# Fitting a minibinder to RNA polymerase subunit sigma-24

The binder covers a mostly helical surface of bacterial RNA polymerase subunit sigma-24, where nonpolar side chains lie among charged ones. All structures and binding effects here are computed rather than measured, and may be mistaken.

Target sequence: MATFEAIVSTYEGALLRYAHRLLQNRDTAQDVVQDTFIRLYRTWQDPFEPGPAIQTWLYRVAHNSAVDHVRRESRMESLHLKHAAEHAEETAPAPDQHLCAVGDEAERAARALETLSLRDRQLILLKVYEEKSYKEISAITGLSVSNVGYSLHHAMKKLAAALHESTPPPSP

Starting binder, 80 residues: MREKVERIIEQANKDIEYAEKNPNEEGEERLDDAYFYAFKIIFTVIDLGPTPENRELGRELLEELRKLFEALERVEARMQ

Predicted complex (target, then binder):
């Protein structure tokens, strides 16, 4: 039998890594993990068993929380972009020139990942990094098993194309 | 970390070779597996810290990934 605190200790690190890879935003990832464990606490019934069932539940709840956070952020960003566009003629001067080119491959890979929809990123992360089966991914995302396979294959092709396009030649 | 990535690349190449020799449903599944292995490299690159050694490793890994995607696309086209 495990206490609520034992479950948090067991899964918090993994959930945070998952959410951070999904969202590429540390603060939002922390919020998602917090939301997930708040929901667990609210539904907590003793005894609670560590294992596949609780893990699947935690990832499903974290997934849904991440979707909600992204939808709110996208709506807020659209409002901010519309407001910024209305004031474009008032923009401040451009920042100073970059003094060194950062050919950071981690940043290039992260940018390629960001070109994918949240759903595509979720599918790739769940399959590749979390090593979930198509059936497990179906339970987490709500897609049918056949749609998981189709969507995942399509997402992989999009990511590969994005990486190819983001590989500029060396400067002259 | 190099040993882990080298095993990932080796496994991807084995799956690509299998798919090339077996243009059937099992070969298609192996090709998908090879794509999955290749994408583990992407996340390895993303997780690298900002050191000179890691910048060079990231460049090497993205180059290996580019080679893997070229092979994957070539084999997939033959299977169509």
């Amino acid at each position: 039998m495990a206490t609520f605190e034992a479950i948090v200790s067991t899964y918090e690190g993994a959930l945070l890594r998952y959410a951070h890879r999904l969202l590429q935003n540390r603060d939002t990832a922390q919020d998602v993990v917090q939301d997930t464990f708040i929901r667990l606490y609210r539904t907590w019934q003793d005894p609670f068993e560590p294992g596949p069932a609780i893990q699947t539940w935690l990832y499903r709840v974290a997934h849904n929380s991440a979707v909600d956070h992204v939808r709110r952020e996208s709506r807020m960003e659209s409002l901010h972009l519309k407001h910024a566009a209305e004031h474009a003629e008032e923009t401040a001067p451009a920042p100073d020139q970059h003094l060194c080119a950062v050919g950071d491959e981690a940043e290039r890979a992260a940018r390629a990942l960001e070109t994918l929809s949240l759903r595509d990123r979720q599918l790739i992360l769940l399959k590749v990094y979390e090593e979930k089966s198509y059936k497990e991914i179906s339970a987490i995302t709500g897609l049918s098993v056949s749609n998981v396979g189709y969507s995942l294959h399509h997402a992989m092709k999009k990511l590969a194309a994005a990486l190819h396009e983001s590989t500029p030649p060396p400067s002259p | 970390m190099r040993e882990k990535v080298e095993r990932i690349i080796e496994q991807a190449n084995k799956d690509i070779e299998y798919a090339e020799k077996n243009p059937n449903e099992e070969g298609e599944e192996r090709l998908d597996d090879a794509y999955f292995y290749a994408f583990k490299i992407i996340f390895t690159v993303i997780d690298l810290g900002p050191t000179p050694e890691n910048r060079e490793l990231g460049r090497e890994l993205l180059e290996e990934l580019r080679k893997l995607f070229e092979a994957l696309e070539r084999v997939e086209a033959r299977m169509q």

The binder meets the target with helices 2 and 3. Arg21 and all residues numbered above 100 are the target's; the other positions, including every mutation, are the binder's. Each variant is built from and compared with the current lead, initially the starting design.

## Around the target's Glu105 and the central nonpolar patch

What do I46L and L62F do? Ile46, on helix 2, rests against Ala109 and Ala110, while Leu62, on helix 3, touches Glu105.

The pair is predicted to be harmless but brings no gain, and is not kept. Leu46 meets the same alanines, and Phe62 adds Arg108, Ala109 and Leu163. Val45 loses Ala109, which may offset the ring's wider reach.

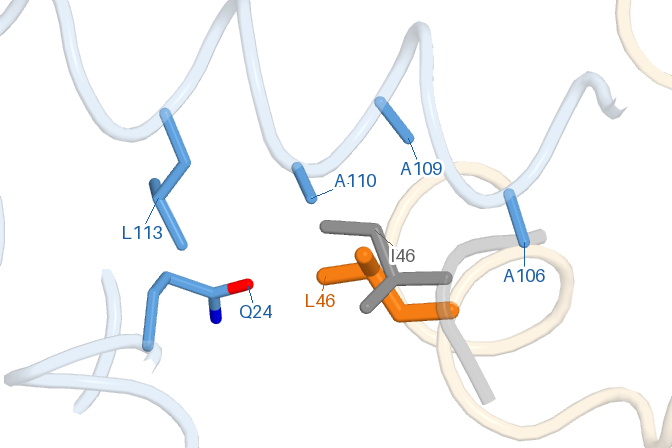
I46L beside the target's Ala109 and Ala110, with the old side chain gray, the new one orange and target residues blue. Only one of the repeated predictions is pictured each time, with dashes for its possible hydrogen bonds; the text counts only contacts that most of the models share.

How do D47G, G58K and L62N fare? Asp47, on helix 2, forms a salt bridge with Arg21. On helix 3, Gly58 grazes Glu105 and Leu62 lies against it.

They are predicted to be harmful. The binder cannot be placed reliably on the target, so its new contacts are unknown. Removing both a salt bridge and a nonpolar side chain is a plausible cause.

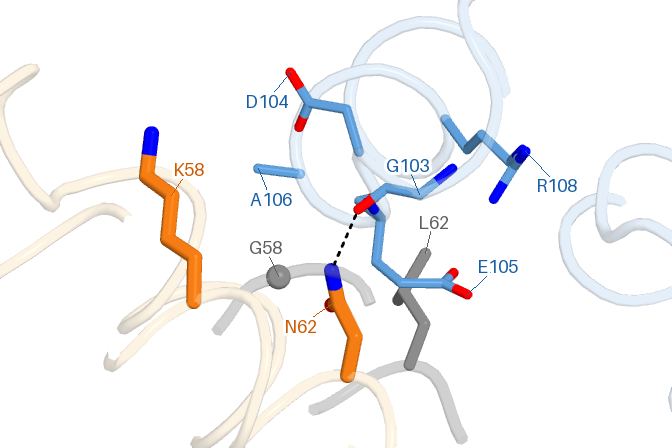
L62N and G58K near the target's Asp104, Glu105 and Arg108.

What follows from Y35F, F43Q and E76S? On helix 2, Tyr35 touches Met156 and Lys157, and Phe43 sits among Arg21, Leu113, Ile124, Leu125 and Val128. Glu76, on helix 3, hydrogen-bonds to His153 and pairs with Lys157.

This variant is predicted to be harmful, and no dependable bound arrangement emerges. Polar glutamine probably suits the oily surroundings of position 43 poorly, though the other mutations may contribute.

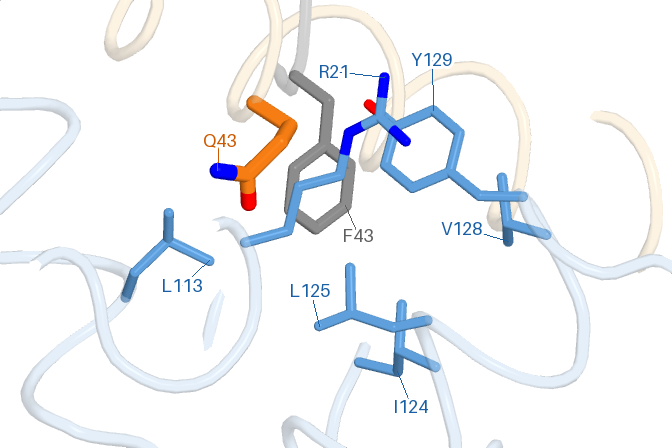
F43Q among the target's Leu113, Ile124, Leu125 and Val128.

What happens with L62F, R66M and F69L, all on helix 3? Leu62 touches Glu105, Arg66 has no lasting target contact, and Phe69 lies on Ala160.

The combination is predicted to be very helpful and becomes the current lead. Phe62 spans Glu105, Arg108, Ala109 and Leu163; Met66 reaches Leu163 and His164; Leu69 meets Leu163. On helix 2, Phe39 also gains Ala160 and Leu163. Surrounding Leu163 with nonpolar side chains likely drives the gain, but no single mutation can be credited.

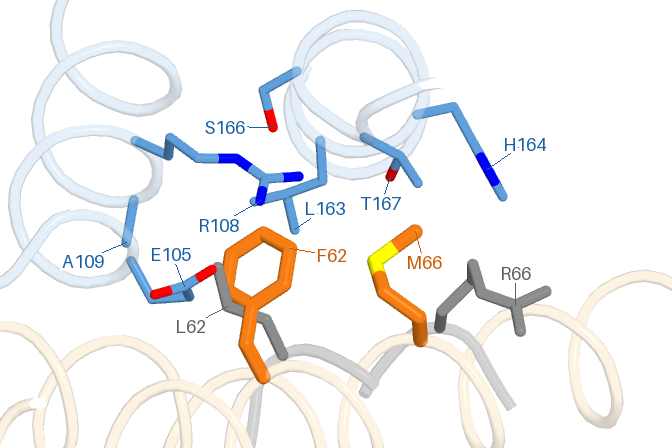
L62F and R66M by the target's Glu105, Arg108, Leu163 and His164.

How does the design respond to F39I and F43V? Phe39 contacts Val128, Met156, Leu159, Ala160 and Leu163. Phe43 now contacts Leu113, Ile124, Leu125, Val128 and Tyr129.

Together they are predicted to be very harmful. Ile39 retains only Met156 and Leu159, Val43 only Tyr129, and nearby binder residues lose contacts too. Both replacements are nonpolar, which suggests that this patch also needs size and shape.

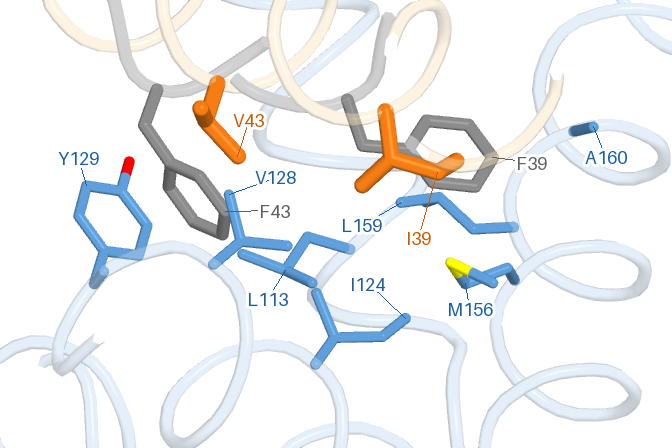
F39I and F43V facing the target's Val128, Tyr129, Met156 and Leu159.

## Beside the target's Arg21 and Lys127

What is the effect of D47L and R59Y? Asp47 pairs with Arg21, and Arg59, on helix 3, leans on Glu105.

The effect is predicted to be very harmful. Tyr59 still touches Glu105, but Leu47 only brushes Arg21 and Tyr129. The lost salt bridge is a likely cost, and removing a positive charge beside Glu105 may add to it.

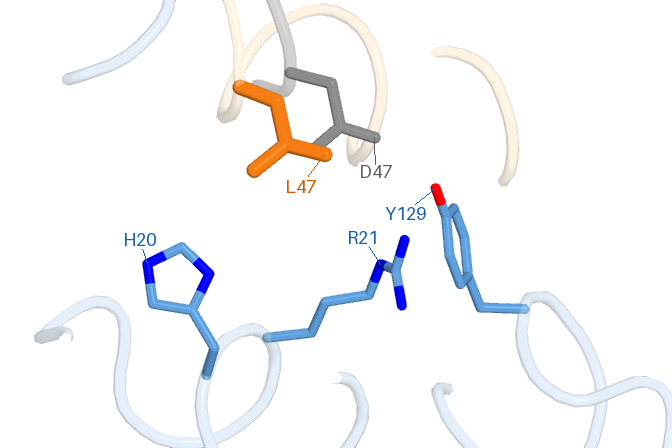
D47L next to the target's Arg21 and Tyr129.

Where do I46L and L72I leave the design? Ile46 touches Ala109 and Ala110, while Leu72, on helix 3, makes no consistent target contact.

These mutations are predicted to be helpful, and both pass into the current lead. Leu46 keeps the alanines, touches Arg21 and hydrogen-bonds to it through the binder's backbone. Ile72 stays off the target. The Arg21 contact, absent when I46L accompanied L62F, may explain the gain, although Ile72 could act within the binder's fold.

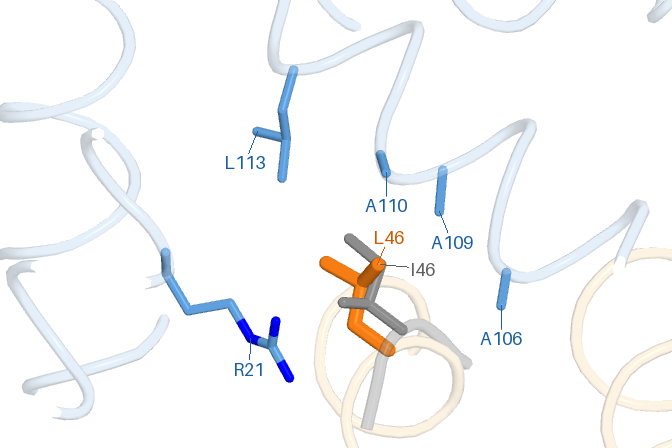
I46L with the target's Arg21, Ala109 and Ala110.

What comes of N13E, D15N and F36Y? Asn13 and Asp15, on helix 1, have no regular target partners. Phe36, on helix 2, touches Lys127, Val128, Leu152 and Met156.

The set is predicted to be harmless, and the current lead stands. Tyr36 gains a hydrogen bond to Tyr134 but gives up Val128, perhaps an even trade. The helix 1 positions remain uninvolved.

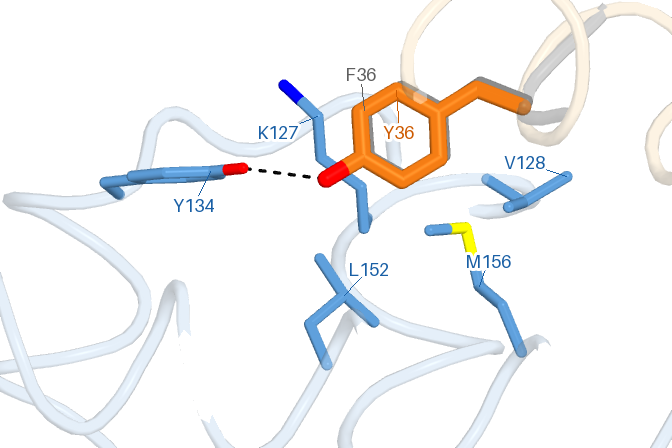
F36Y near the target's Lys127, Val128 and Tyr134.

## Along the target's helix from His153 to His164

How do F62S and E73R affect binding? Phe62 covers Glu105, Arg108 and Leu163, and Glu73, also on helix 3, touches and hydrogen-bonds to His164.

The two are predicted to be harmful. Ser62 hydrogen-bonds to Glu105 but reaches neither Arg108 nor Leu163, and Arg73 scarcely meets His164. Leu69 also loses Leu163, and Arg59 loses Glu105. One new polar bond apparently cannot repay these losses.

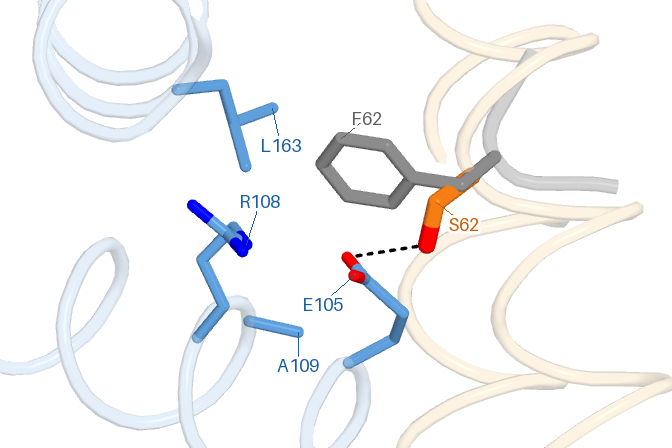
F62S beside the target's Glu105, Arg108 and Leu163.

What about F36Y with T51S and E70A? Phe36 lies against Lys127, Val128, Leu152 and Met156. Thr51, in a loop, has no stable target contact, and Glu70, on helix 3, skims His164.

This variant is predicted to be harmless and is not carried forward. Tyr36 again bonds to Tyr134, this time losing Leu152, while Ser51 and Ala70 hold no contacts. The hydroxyl seems to bring little net benefit.

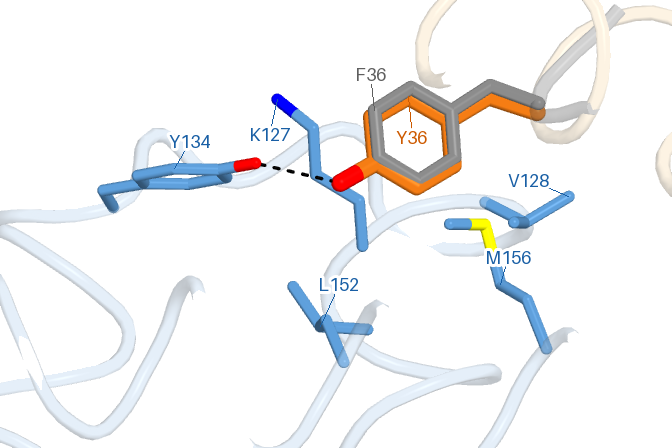
F36Y with the target's Tyr134, Leu152 and Met156.

What results from D32W and L69R? Asp32, on helix 2, hydrogen-bonds to His153 and touches Met156. Leu69 rests on Leu163.

The result is predicted to be very harmful. Trp32 keeps the hydrogen bond and spreads over His153, Met156 and Lys157. Arg69 moves to Ala160 and His164, while Met66 loses His164, Glu73 loses its hydrogen bond there, and Phe36 loses Val128. A long, charged residue at 69 may disturb its neighbors, though the bulky tryptophan could share the blame.

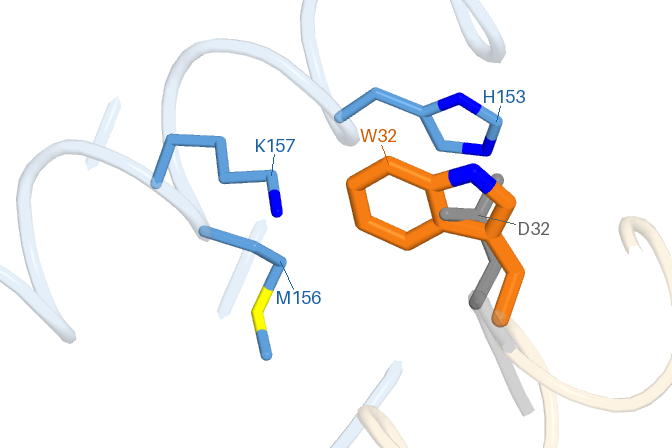
D32W against the target's His153, Met156 and Lys157.

How does a variant with F36H, F39I and L69D compare? Phe36 and Phe39 share Val128 and Met156; the first also touches Lys127 and Leu152, the second Leu159, Ala160 and Leu163. Leu69 meets Leu163.

It is predicted to be very harmful. His36 keeps only Val128 and Met156, Ile39 loses Ala160 and Leu163, and Asp69 exchanges Leu163 for a hydrogen bond to His164. Thinner nonpolar coverage is the likely reason.

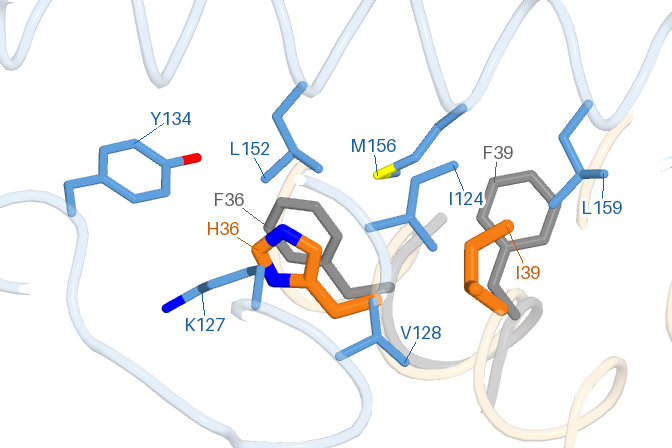
F39I and F36H by the target's Val128, Met156 and Leu159.

What do F39S, F43Y and E76M bring? Phe39 bridges Val128 and the stretch from Met156 to Leu163. Phe43 fills the site around Ile124 and Val128, and Glu76 forms a salt bridge with Lys157.

These changes are predicted to be very harmful. Ser39 touches only Met156, Tyr43 gains Arg21 but loses Ile124 and Val128, and Met76 hardly reaches the target. Losing the ring at 39 probably leaves a gap, though its effect is not isolated.

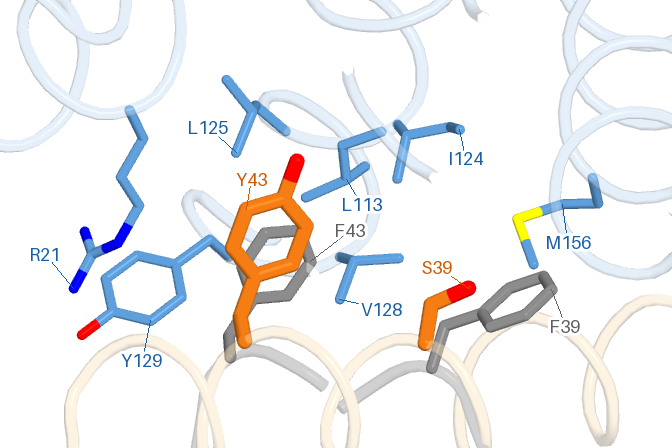
F43Y and F39S among the target's Leu113, Ile124, Val128 and Met156.

How do G58S, L69Q and E76A turn out? Gly58 grazes Glu105, Leu69 contacts Leu163, and Glu76 pairs with Lys157.

The trio is predicted to be very harmful. Ser58 remains marginal, Gln69 lies on Ala160, and Ala76 has no target partner. Tyr35 also loses Lys157. Added polarity at 69, the missing salt bridge, or both could be responsible.

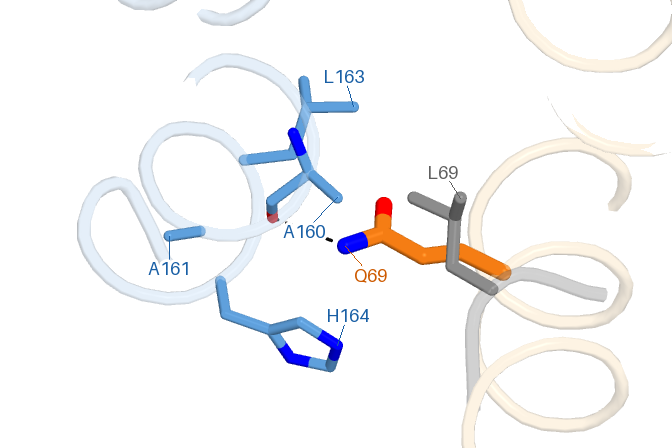
L69Q near the target's Ala160, Leu163 and His164.

## The contact face of the binder's helix 2

What changes with I42M, D47E and E76F? Ile42 touches Leu159 and Leu163. Asp47 pairs with Arg21 and hydrogen-bonds to Tyr129, while Glu76 pairs with Lys157.

The mutations are predicted to be harmless, leaving the current lead in place. Met42 adds Ala109 and Leu113, Glu47 preserves both polar links, and Phe76 rests on His153. Extra packing may balance the lost Lys157 salt bridge.

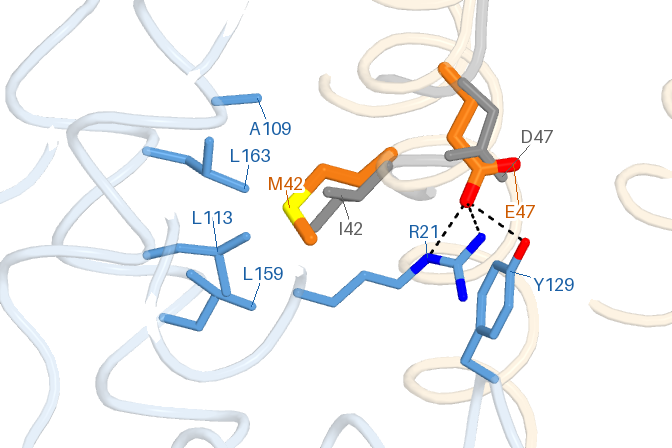
I42M and D47E with the target's Arg21, Leu113, Tyr129 and Leu159.

What happens when F36Y joins I42L and E63A? Phe36 touches Lys127, Val128, Leu152 and Met156, and Ile42 meets Leu159 and Leu163. Glu63, on helix 3, has no persistent target contact.

The variant is predicted to be helpful and becomes the current lead. Leu42 adds Ala109, Tyr36 touches only Lys127 and Val128, and Ala63 stays off the target. Leu69 loses Leu163, and Lys40 loses a hydrogen bond to the Val128 backbone. Leucine may fit better at 42, but the contacts do not clearly explain the gain.

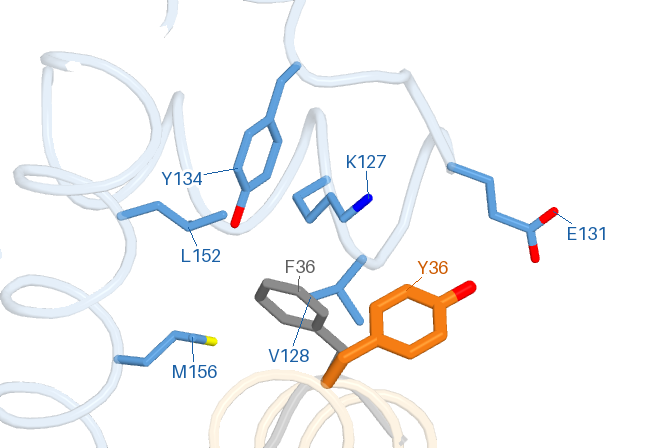
F36Y beside the target's Lys127, Val128 and Tyr134.

How does the design fare with F39H, D47T and T51D? Phe39 contacts Val128, Met156, Leu159 and Ala160. Asp47 bonds to Arg21 and Tyr129, and Thr51 has no regular target partner.

This combination is predicted to be very harmful. His39 hydrogen-bonds to the Met156 backbone but loses Ala160. Thr47 only skims its partners, Asp51 makes no lasting contact, and Leu46 stops packing against Arg21. A polar ring in a nonpolar site and the broken salt bridge are both plausible causes.

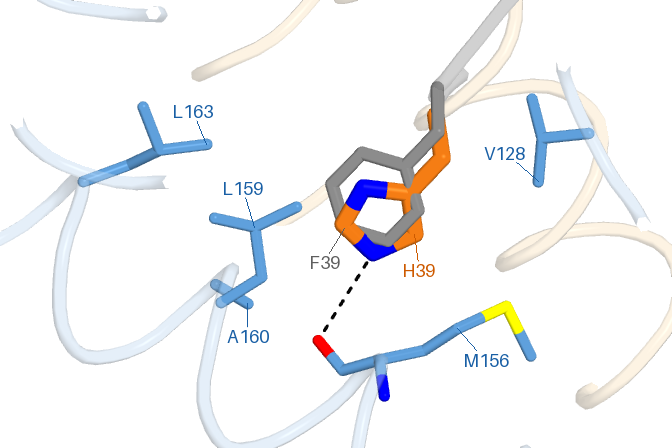
F39H among the target's Val128, Met156, Leu159 and Ala160.

## What this surface wants from a binder

The best design carries F36Y, I42L, I46L, L62F, E63A, R66M, F69L and L72I, and is predicted to bind far better than the starting design.

Its sequence: MREKVERIIEQANKDIEYAEKNPNEEGEERLDDAYYYAFKILFTVLDLGPTPENRELGRELFAELMKLLEAIERVEARMQ

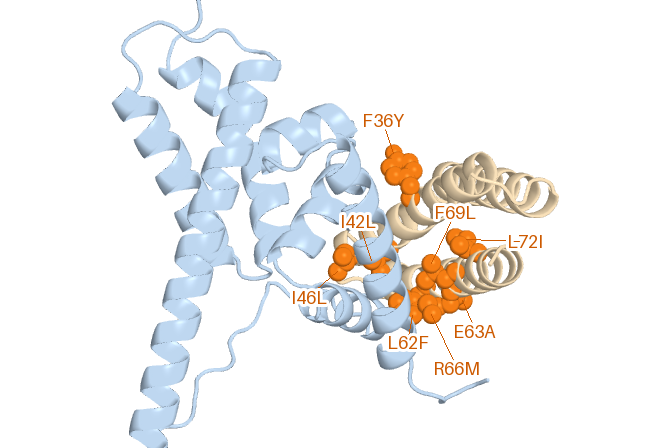
The final complex, with the target pale blue, the binder pale orange and side chains that differ from the start as orange spheres.

The predictions favor phenylalanine at binder positions 39 and 43, covering the nonpolar patch around Ile124, Val128, Met156 and Leu159. Beside them, they favor leucine at 42 and 46 and accept phenylalanine or tyrosine at 36. On helix 3, they favor Phe62, Met66 and Leu69 as a group, around Ala160, Leu163 and His164.

Among polar contacts, they favor an acidic residue at 47 facing Arg21. The best design also keeps Asp32 by His153, Lys40 by Glu131, Glu73 by His164 and Glu76 by Lys157, although one variant tolerates phenylalanine at 76.

The changes to avoid are smaller or more polar residues at 39 and 43, small polar ones at 62, polar or charged ones at 69, and loss of the acid at 47. Each appears only alongside other mutations, so these preferences are inferences from predicted combinations.